Interviewer: The target is a DUF6894 domain-containing protein from the Rhizobium/Agrobacterium group: MPHFYFHLATNGVVERDAEGIAFDTLEAAKLDAESSLFEMASEALARGKKPDVRSIDITDSAGTILAKVVLDQAG

The starting antibody Fv, numbered sequentially along each chain, is: VH: EVQLVESGGGLVKPGGSLRLSCAASGFTFGIREMNWVRQAPGKGLEWVGRIDSKSYGSPTDYAAPVKGRFTISRDDSKNTLYLQMNSLKSEDTAVYYCTTPMYDMFRKEYESYWGQGTLVTVSS VL: QSVLTQPPSVSGAPGQRVTISCTGSSSNIGGGFNVYWYQQLPGTAPKLIIYGDKPGSSGVPDRFSASKSGPSASLAITGLQAEDEADYYCQSTDLSLGNGEVFGTGTKVTVL

This is the structural model for those sequences.
């Protein structure tokens, strides 16, 4: 199974993923990234905060961007 | 691995000051809300205060018993959280923990990371 | 001045079920905020065992579960084991404190 790397972007800061995680397909990785963004945003809202997470860049081990998953278009 | 290590605790007289540090590693410190929580010997947990991430403007919030006496700050370039404690009172005697809540997107689990704590004793 | 009220202690024999209540107000749990549940073993830092009504996290056994209704929350431990003997705390955000946090008063669980 290929490894995908999830780099989390917030307002002005990116948290890079050095470990990666295996998925059968890029589409499976994209769905997992969407779920993660939703959970992080929901947690912020549950604590009375506006979410600051924006997107996850999904890359291969070389850092090539394979997809970008975005939380919310409505700014 | 996520690590939080508090330091700077010790014995101080009433009215004195002390500065605690919390060294963070294993995660991106600058995007995290950081909290101080204390526990007096044999007592329960008491929230002391919080400083949020720089993306929110690093706002601080304090519990009423410490407001005006304690100041929370952060240095994102050093991955370090601070608690400046002034005008210390005997009721401030406690183990002080730094802690951060976060969602672990690899394990798909909510976590709350805590340091080991540092003891502050306010006594004559 | 906000506080979440818990019973000071509960006890049960091995294999039994115990519950720990956490009573808040409309400014915290009753306002829809999720409840954190912590286990603190003697001499250690607290550990998050449940957030909201979700299954246990960080390898927490399925015998731990939580629920909330209105301003109150409850932690249940089924199949009680000696290793569950610890102090337990709830936590919630509280709007009356400018979105500060409040902990419960704490409950000692004793395994008989």
């Amino acid at each position: 199974m290929p490894h995908f790397y999830f780099h989390l972007a917030t307002n002005g800061v990116v948290e890079r993923d050095a470990e990666g995680i295996a998925f059968d397909t890029l589409e499976a990785a994209k769905l997992d990234a969407e779920s993660s963004l939703f959970e992080m945003a929901s947690e912020a809202l549950a604590r009375g905060k506006k979410p600051d997470v924006r997107s996850i860049d999904i890359t291969d081990s070389a850092g090539t961007i394979l997809a970008k998953v975005v939380l919310d278009q409505a700014g | 691995e996520v690590q939080l290590v508090e330091s700077g605790g010790g014995l101080v007289k009433p009215g004195g000051s002390l500065r605690l540090s919390c060294a963070a590693s294993g995660f991106t410190f600058g995007i995290r809300e950081m909290n101080w929580v204390r526990q007096a010997p044999g007592k329960g947990l008491e929230w002391v205060g919080r400083i949020d991430s720089k993306s929110y403007g690093s706002p601080t919030d304090y519990a009423a018993p410490v407001k005006g006496r304690f100041t929370i700050s952060r240095d994102d370039s050093k991955n370090t959280l601070y608690l400046q404690m002034n005008s210390l009172k005997s009721e401030d005697t406690a183990v002080y923990y730094c802690t951060t809540p976060m969602y672990d997107m690899f394990r798909k689990e909510y976590e709350s990371y805590w340091g080991q704590g540092t003891l502050v004793t306010v006594s004559s | 001045q906000s506080v979440l009220t818990q019973p000071p202690s509960v006890s049960g024999a091995p294999g039994q079920r115990v519950t720990i209540s956490c009573t808040g107000s409309s400014s915290n749990i009753g306002g829809g905020f999720n409840v954190y549940w912590y286990q603190q073993l003697p001499g250690t830092a607290p550990k998050l065992i449940i957030y909201g009504d979700k299954p246990g996290s960080s390898g927490v056994p399925d015998r731990f579960s939580a629920s909330k209704s209105g301003p109150s929350a409850s932690l249940a431990i089924t199949g009680l084991q000696a290793e569950d003997e610890a102090d337990y705390y709830c936590q919630s955000t509280d709007l009356s404190l400018g979105n500060g946090e409040v902990f419960g008063t704490g409950t000692k669980v004793t395994v008989l």

Designer: All structures and binding effects here are model predictions, so experiments might show something different.

Interviewer: Is any binding penalty predicted from heavy Ile31Met?

Designer: None; it's a predicted bonus, and this mutant becomes the current lead. In CDR-H1, isoleucine rests against target Thr10, Val13 and Glu15. Methionine keeps those and adds Leu8 and Val14, so its longer, flexible side chain probably covers these strands better.

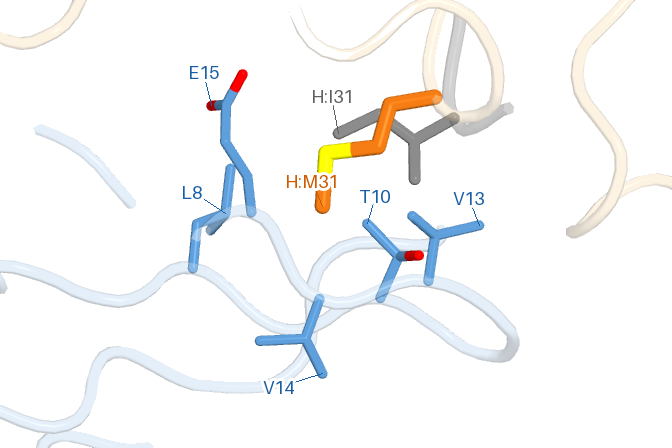
Heavy Ile31Met near target Leu8, Thr10, Val13, Val14 and Glu15, with the old side chain gray, the new one orange and target residues blue. In every panel, a dashed line is a polar contact in that particular model; the text counts only contacts that most of the models share.

Interviewer: Would heavy Gly30Leu + Asp52Glu + Tyr56Gly with light Asn99Pro outcompete the current lead?

Designer: No, it is predicted to lose badly. In the lead, heavy Asp52 pairs with target Lys49, heavy Tyr56 lies along the target's Lys49–Asp52 loop, and light Asn99 hydrogen-bonds to target Gly48. Disturbing that loop's partners together may be too much, but the mutant can't be placed reliably, so the cause is uncertain.

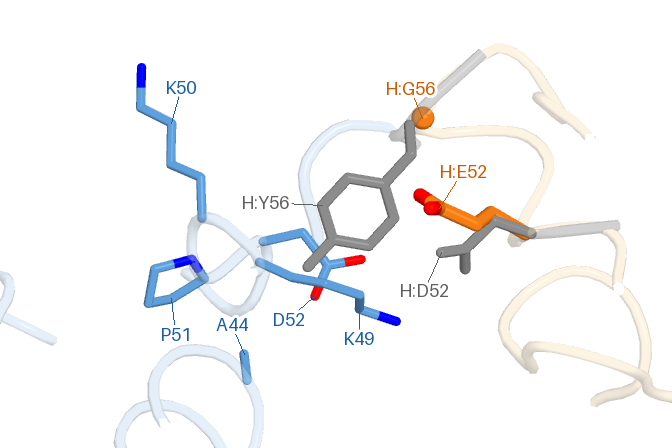
Heavy Tyr56Gly + Asp52Glu, laid onto the earlier pose near target Lys49, Lys50 and Asp52.

Interviewer: Should I expect heavy Glu111Gln to leave binding intact, or change it?

Designer: Expect a change for the worse. Neither side chain at this CDR-H3 position makes a lasting contact with the target. Heavy Thr28 loses its hydrogen bonds to target Glu15, but the contacts don't explain how.

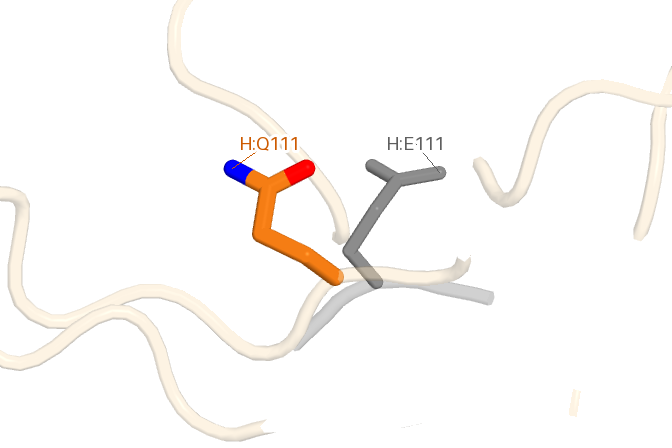
Heavy Glu111Gln, with no target residue close enough to draw.

Interviewer: Any predicted penalty from heavy Ser55Ala + Glu109Thr + Tyr110Asn?

Designer: Yes, the model gives a penalty. Alanine can't keep serine's hydrogen bond to target Asp52. Asn110 still bonds to target Glu39 but lacks the ring that lay against Glu39 and Glu43. Either loss could matter, while heavy position 109 stays clear of the target.

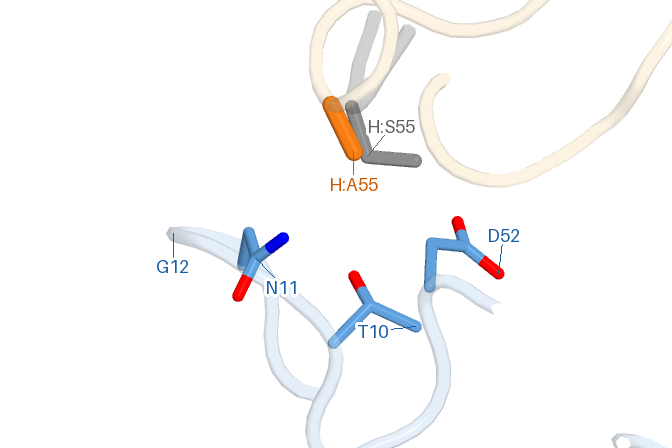
Heavy Ser55Ala near target Asn11 and Asp52.

Interviewer: Would heavy Ser53Tyr + Ser55Tyr + Phe106Asn beat the current lead?

Designer: No, the prediction is that it loses. Tyr53 gains a hydrogen bond to target Asp52, while Tyr55 gives one up. Asn106 bonds to target Glu19 but drops phenylalanine's contacts with Phe6 and Asp17. Heavy Thr28 also loses its bonds to target Glu15, so the losses apparently outweigh the gains.

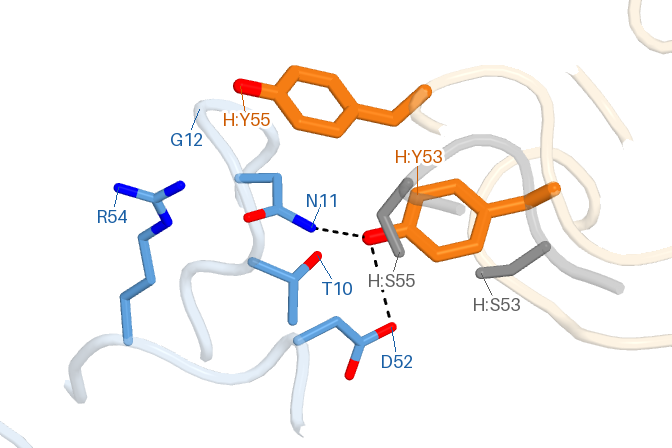
Heavy Ser55Tyr + Ser53Tyr near target Asn11 and Asp52.

Interviewer: Should I expect heavy Ser55Ala alone to preserve binding or change it?

Designer: Change it, for the worse, in the model. This CDR-H2 serine nestles against target Asn11 and Asp52 and hydrogen-bonds to the latter. Alanine only grazes them, suggesting that the hydroxyl is useful with these neighbours.

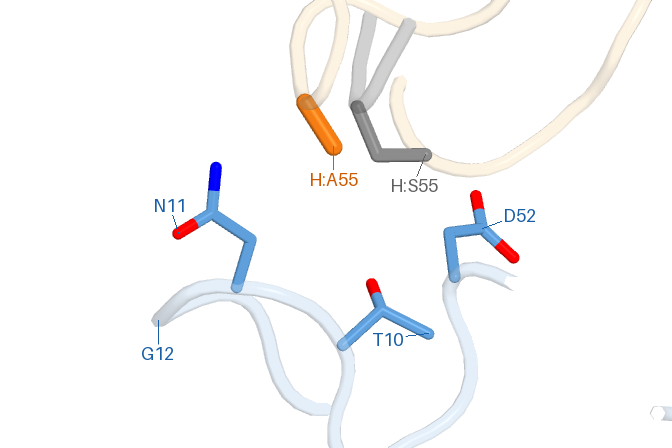
Heavy Ser55Ala near target Thr10, Asn11 and Asp52.

Interviewer: Does heavy Phe106Lys carry a predicted penalty?

Designer: No, a predicted bonus, and it joins Met31 in the current lead. The CDR-H3 phenylalanine touches target Phe6, Asp17 and Ile21. Lysine keeps Ile21 and forms a salt bridge with Glu19, while heavy Met105 gains target Leu8 and Ile56. A long chain with a positive tip plausibly suits this partly oily, partly acidic patch.

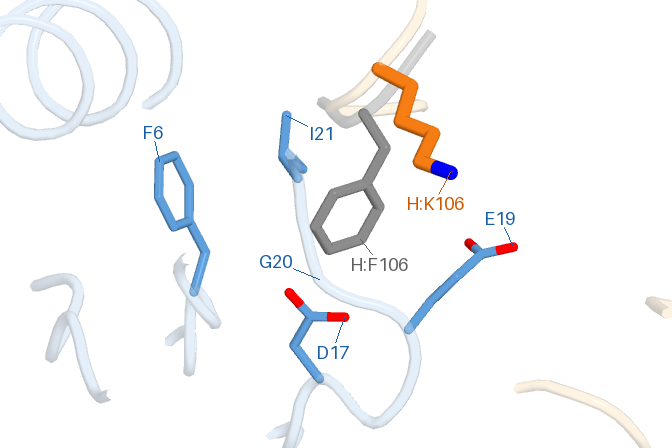
Heavy Phe106Lys near target Phe6, Asp17, Glu19 and Ile21.

Interviewer: Would heavy Lys108Phe outcompete the current lead?

Designer: No, it is expected to lose. Lysine forms a salt bridge with target Asp32 and hydrogen-bonds to its backbone, Ser35 and Ser36. Phenylalanine merely leans on Asp32. This polar stretch of helix seems to need a charged hydrogen-bond donor.

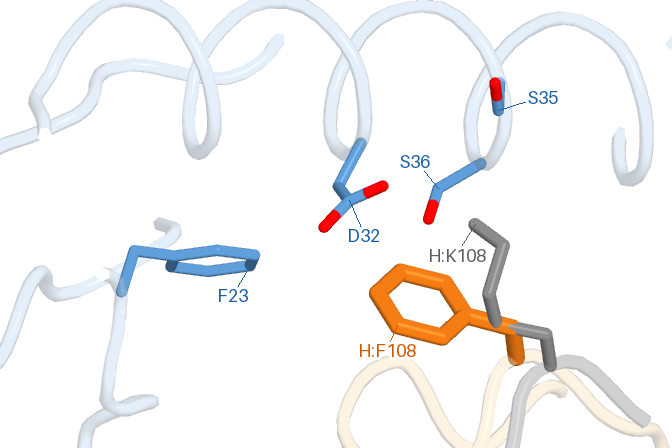
Heavy Lys108Phe near target Asp32, Ser35 and Ser36.

Interviewer: Should I expect heavy Tyr56Leu to leave binding intact, or change it?

Designer: Expect it to stay about intact, and the lead is unchanged. Tyrosine covers target Lys49, Lys50 and Asp52, with hydrogen bonds to the loop's backbone. Leucine touches only Asp52. New bonds, from heavy Ser53 to target Asp52 and light Asn99 to target Gly48, may compensate.

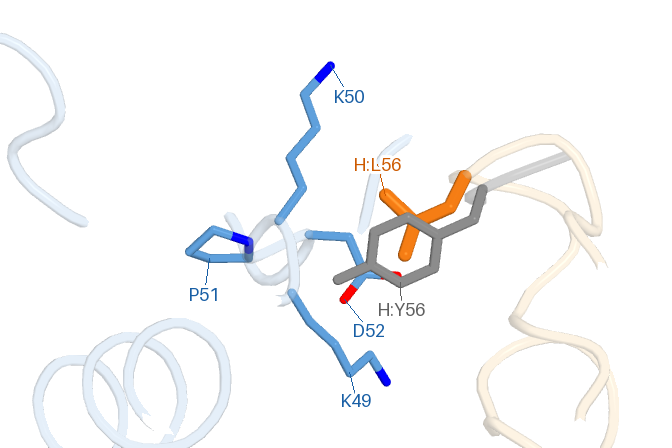
Heavy Tyr56Leu near target Lys49, Lys50 and Asp52.

Interviewer: Any predicted penalty from heavy Phe27Trp + Tyr103Arg with light Asn34Val + Tyr51Arg?

Designer: Yes, a large one in the model. Heavy Tyr103 spans target Ser36, Glu39 and Met40, whereas arginine reaches only Glu39. Light Val34 can't keep asparagine's hydrogen bond to target Glu43, and heavy Trp27 makes no lasting contact. Neither new arginine forms a salt bridge, so nearby acids don't guarantee a partner.

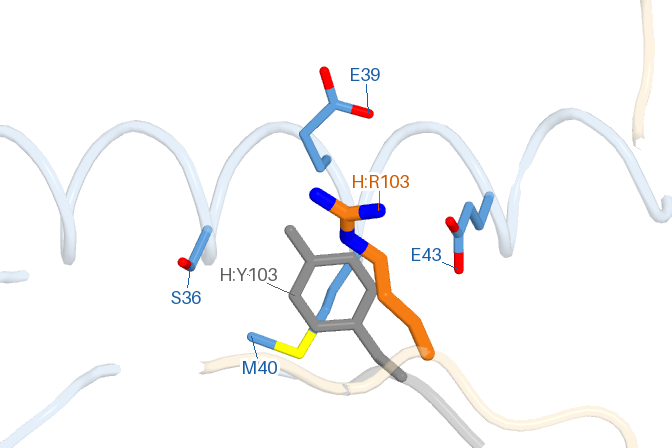
Heavy Tyr103Arg near target Ser36, Glu39, Met40 and Glu43.

Interviewer: Would heavy Ser55Ala + Tyr56Asn with light Asp53Asn outcompete the current lead?

Designer: Yes, it is predicted to, and all three edits carry forward. Ala55 leaves target Asp52 to sit against Thr10 and Val13, its backbone bonding to Asn11. Asn56 keeps target Lys50 and bonds to the Pro51 backbone. Light position 53 stays out of contact. Alanine alone was unfavorable, so a smaller neighbour may let it resettle, though no edit can take sole credit.

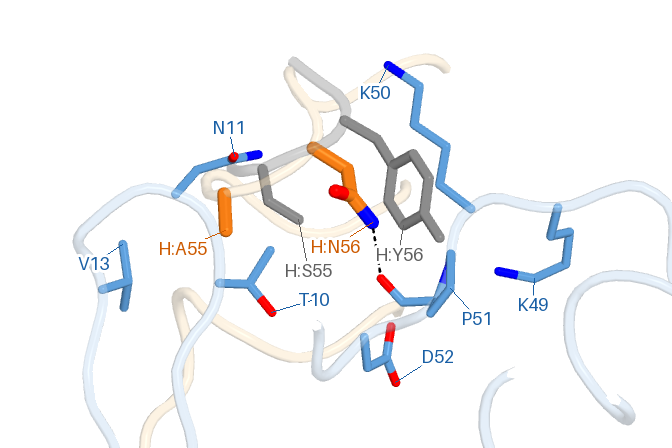
Heavy Tyr56Asn + Ser55Ala near target Thr10, Asn11, Val13, Lys50 and Pro51.

Interviewer: Should I expect heavy Thr28Lys + Gly30Val + Asp52His + Tyr103Glu to preserve binding or change it?

Designer: Predicted strength stays about the same, but the pose differs, and the lead stands. Position 28 leaves target Glu15 for a salt bridge with Asp17. His52 meets target Glu43 and Arg47, and Glu103 trades tyrosine's broad helix contact for a backbone bond to target Ser35. The tie says little about these edits in the lead's pose.

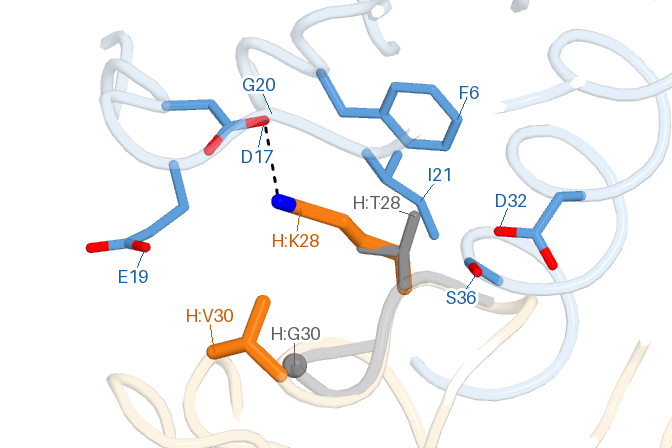
Heavy Thr28Lys + Gly30Val near target Phe6, Asp17, Ile21 and Asp32, with the old binder laid onto the new pose.

Interviewer: Is a penalty expected from heavy Tyr110Gln?

Designer: Yes, a penalty is predicted. The CDR-H3 tyrosine lies across target Met40 and Glu43, while glutamine only brushes Glu43. As with the earlier asparagine, an amide seems a poor substitute for the ring's broad surface.

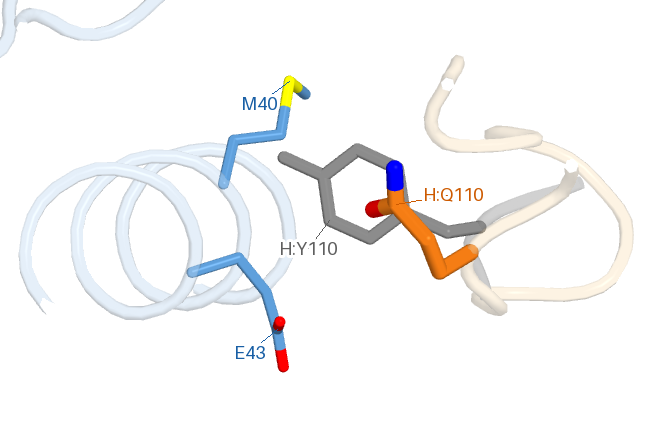
Heavy Tyr110Gln near target Met40 and Glu43.

Interviewer: Would heavy Met105Phe + Lys108Tyr + Tyr110Leu beat the current lead?

Designer: No, the model puts it far behind. Phe105 keeps target Phe6 and Leu8 but trades Ile56 for Met40. Tyr108 hydrogen-bonds to target Asp32 without the salt bridge, and Leu110 loses target Met40. The latter two losses echo the single edits at those positions, so Phe105 needn't be to blame.

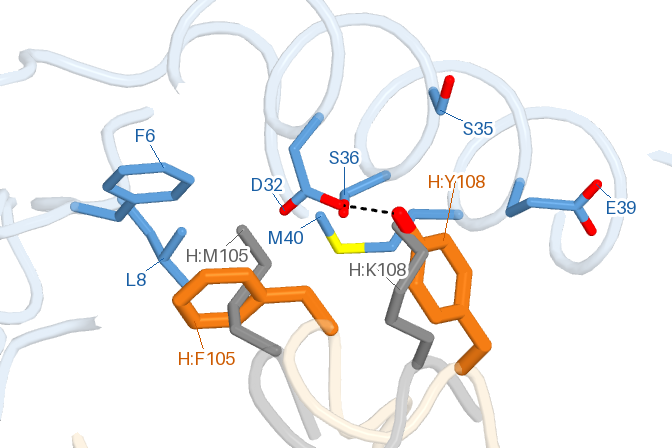
Heavy Met105Phe + Lys108Tyr near target Phe6, Leu8, Asp32 and Met40.

Interviewer: Should I expect heavy Phe27Arg + Arg50Glu with light Phe33Gln + Thr93Lys to leave binding intact, or change it?

Designer: Expect it to get much worse. Heavy Arg27 and Glu50 gain salt bridges to target Glu15 and Lys49, respectively. But heavy Thr28 loses its hold on target Glu15, light Gln33 gives up phenylalanine's packing against target Ala46 and Arg47, and light Lys93 brings positive charge near target Lys49. Those costs may swamp the new pairs.

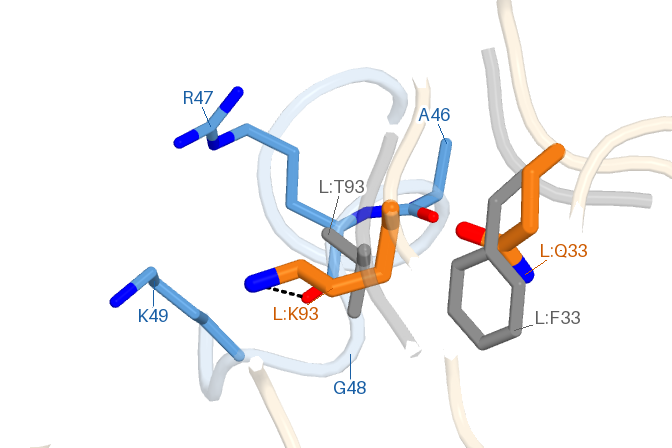
Light Thr93Lys + Phe33Gln near target Ala46, Arg47 and Lys49.

Interviewer: Any predicted penalty from heavy Pro101Ala + Tyr103Ile with light Tyr36Leu + Gln91Leu?

Designer: Yes, a severe predicted penalty. In the lead, heavy Tyr103 hydrogen-bonds to target Glu39 and light Tyr36 to target Glu43, while the other two positions have little or no contact. Aliphatic side chains can't supply those bonds, though that explanation is tentative because the model finds no dependable pose.

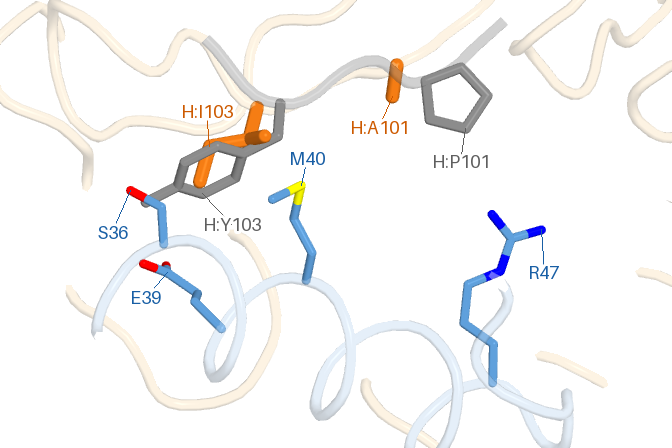
Heavy Tyr103Ile + Pro101Ala near target Ser36, Glu39, Met40 and Arg47.

Interviewer: Would heavy Thr28Glu + Gly30Val + Pro101Ser with light Phe33Lys outcompete the current lead?

Designer: Yes, it is predicted to win, and all four edits are kept. Glu28 loses threonine's side-chain bond to target Glu15 but keeps the backbone one, and both it and Val30 settle against target Val13. Ser101 has no lasting contact. Light Lys33 swaps ring packing for a hydrogen bond to the target's Ala46 backbone. Covering Val13 may help, although heavy Met31 loses some reach and the contributions can't be separated.

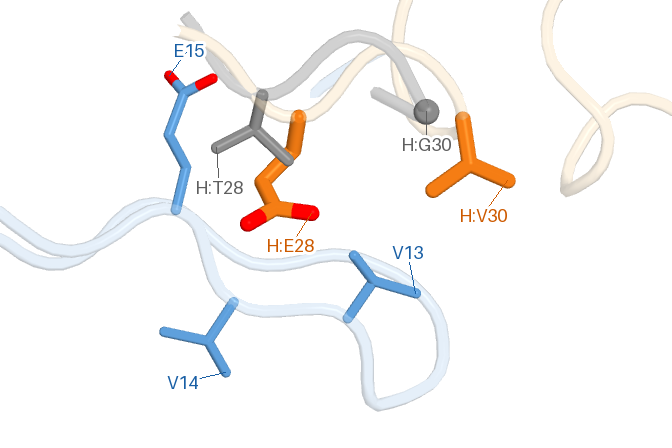
Heavy Thr28Glu + Gly30Val near target Val13, Val14 and Glu15.

Interviewer: Which design comes out best overall?

Designer: That one, with a confidently modelled interface and far better predicted binding than the start. It carries heavy Thr28Glu + Gly30Val + Ile31Met + Ser55Ala + Tyr56Asn + Pro101Ser + Phe106Lys and light Phe33Lys + Asp53Asn.

Its sequence is: VH: EVQLVESGGGLVKPGGSLRLSCAASGFEFVMREMNWVRQAPGKGLEWVGRIDSKANGSPTDYAAPVKGRFTISRDDSKNTLYLQMNSLKSEDTAVYYCTTSMYDMKRKEYESYWGQGTLVTVSS VL: QSVLTQPPSVSGAPGQRVTISCTGSSSNIGGGKNVYWYQQLPGTAPKLIIYGNKPGSSGVPDRFSASKSGPSASLAITGLQAEDEADYYCQSTDLSLGNGEVFGTGTKVTVL

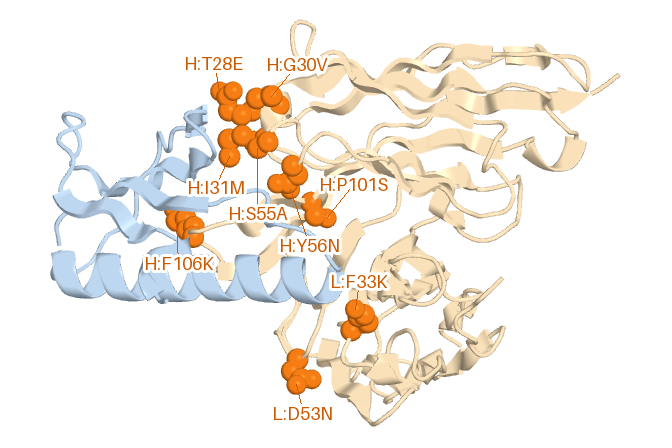
The whole final complex, with the target pale blue, the binder pale orange and side chains that differ from the start as orange spheres.

Interviewer: So what does this target want from a binder?

Designer: Along its acidic helix, the predictions favor hydrogen-bond donors and broad rings: lysine at heavy 108 for target Asp32, and tyrosines at heavy 103 and 110 over target Glu39, Met40 and Glu43. Light Asn34, Tyr36, Tyr51 and Lys54 add polar partners for those glutamates.

On the strands, they favor flexible nonpolar cover, with heavy Met31 near target Val13 and heavy Met105 against target Phe6, Leu8 and Ile56. Lysine is preferred to phenylalanine at heavy 106, although the final model keeps only its contact with target Ile21. Target Arg47 and Lys49 are met by acids at heavy 33 and 52 and light 101.

The predictions argue against aromatics at heavy 108, amides at heavy 110 and stripping several helix contacts at once. They also discourage judging an edit by its own contacts alone: heavy Glu111Gln is unfavorable without touching the target, and heavy Ser55Ala appears in a winner only alongside other edits.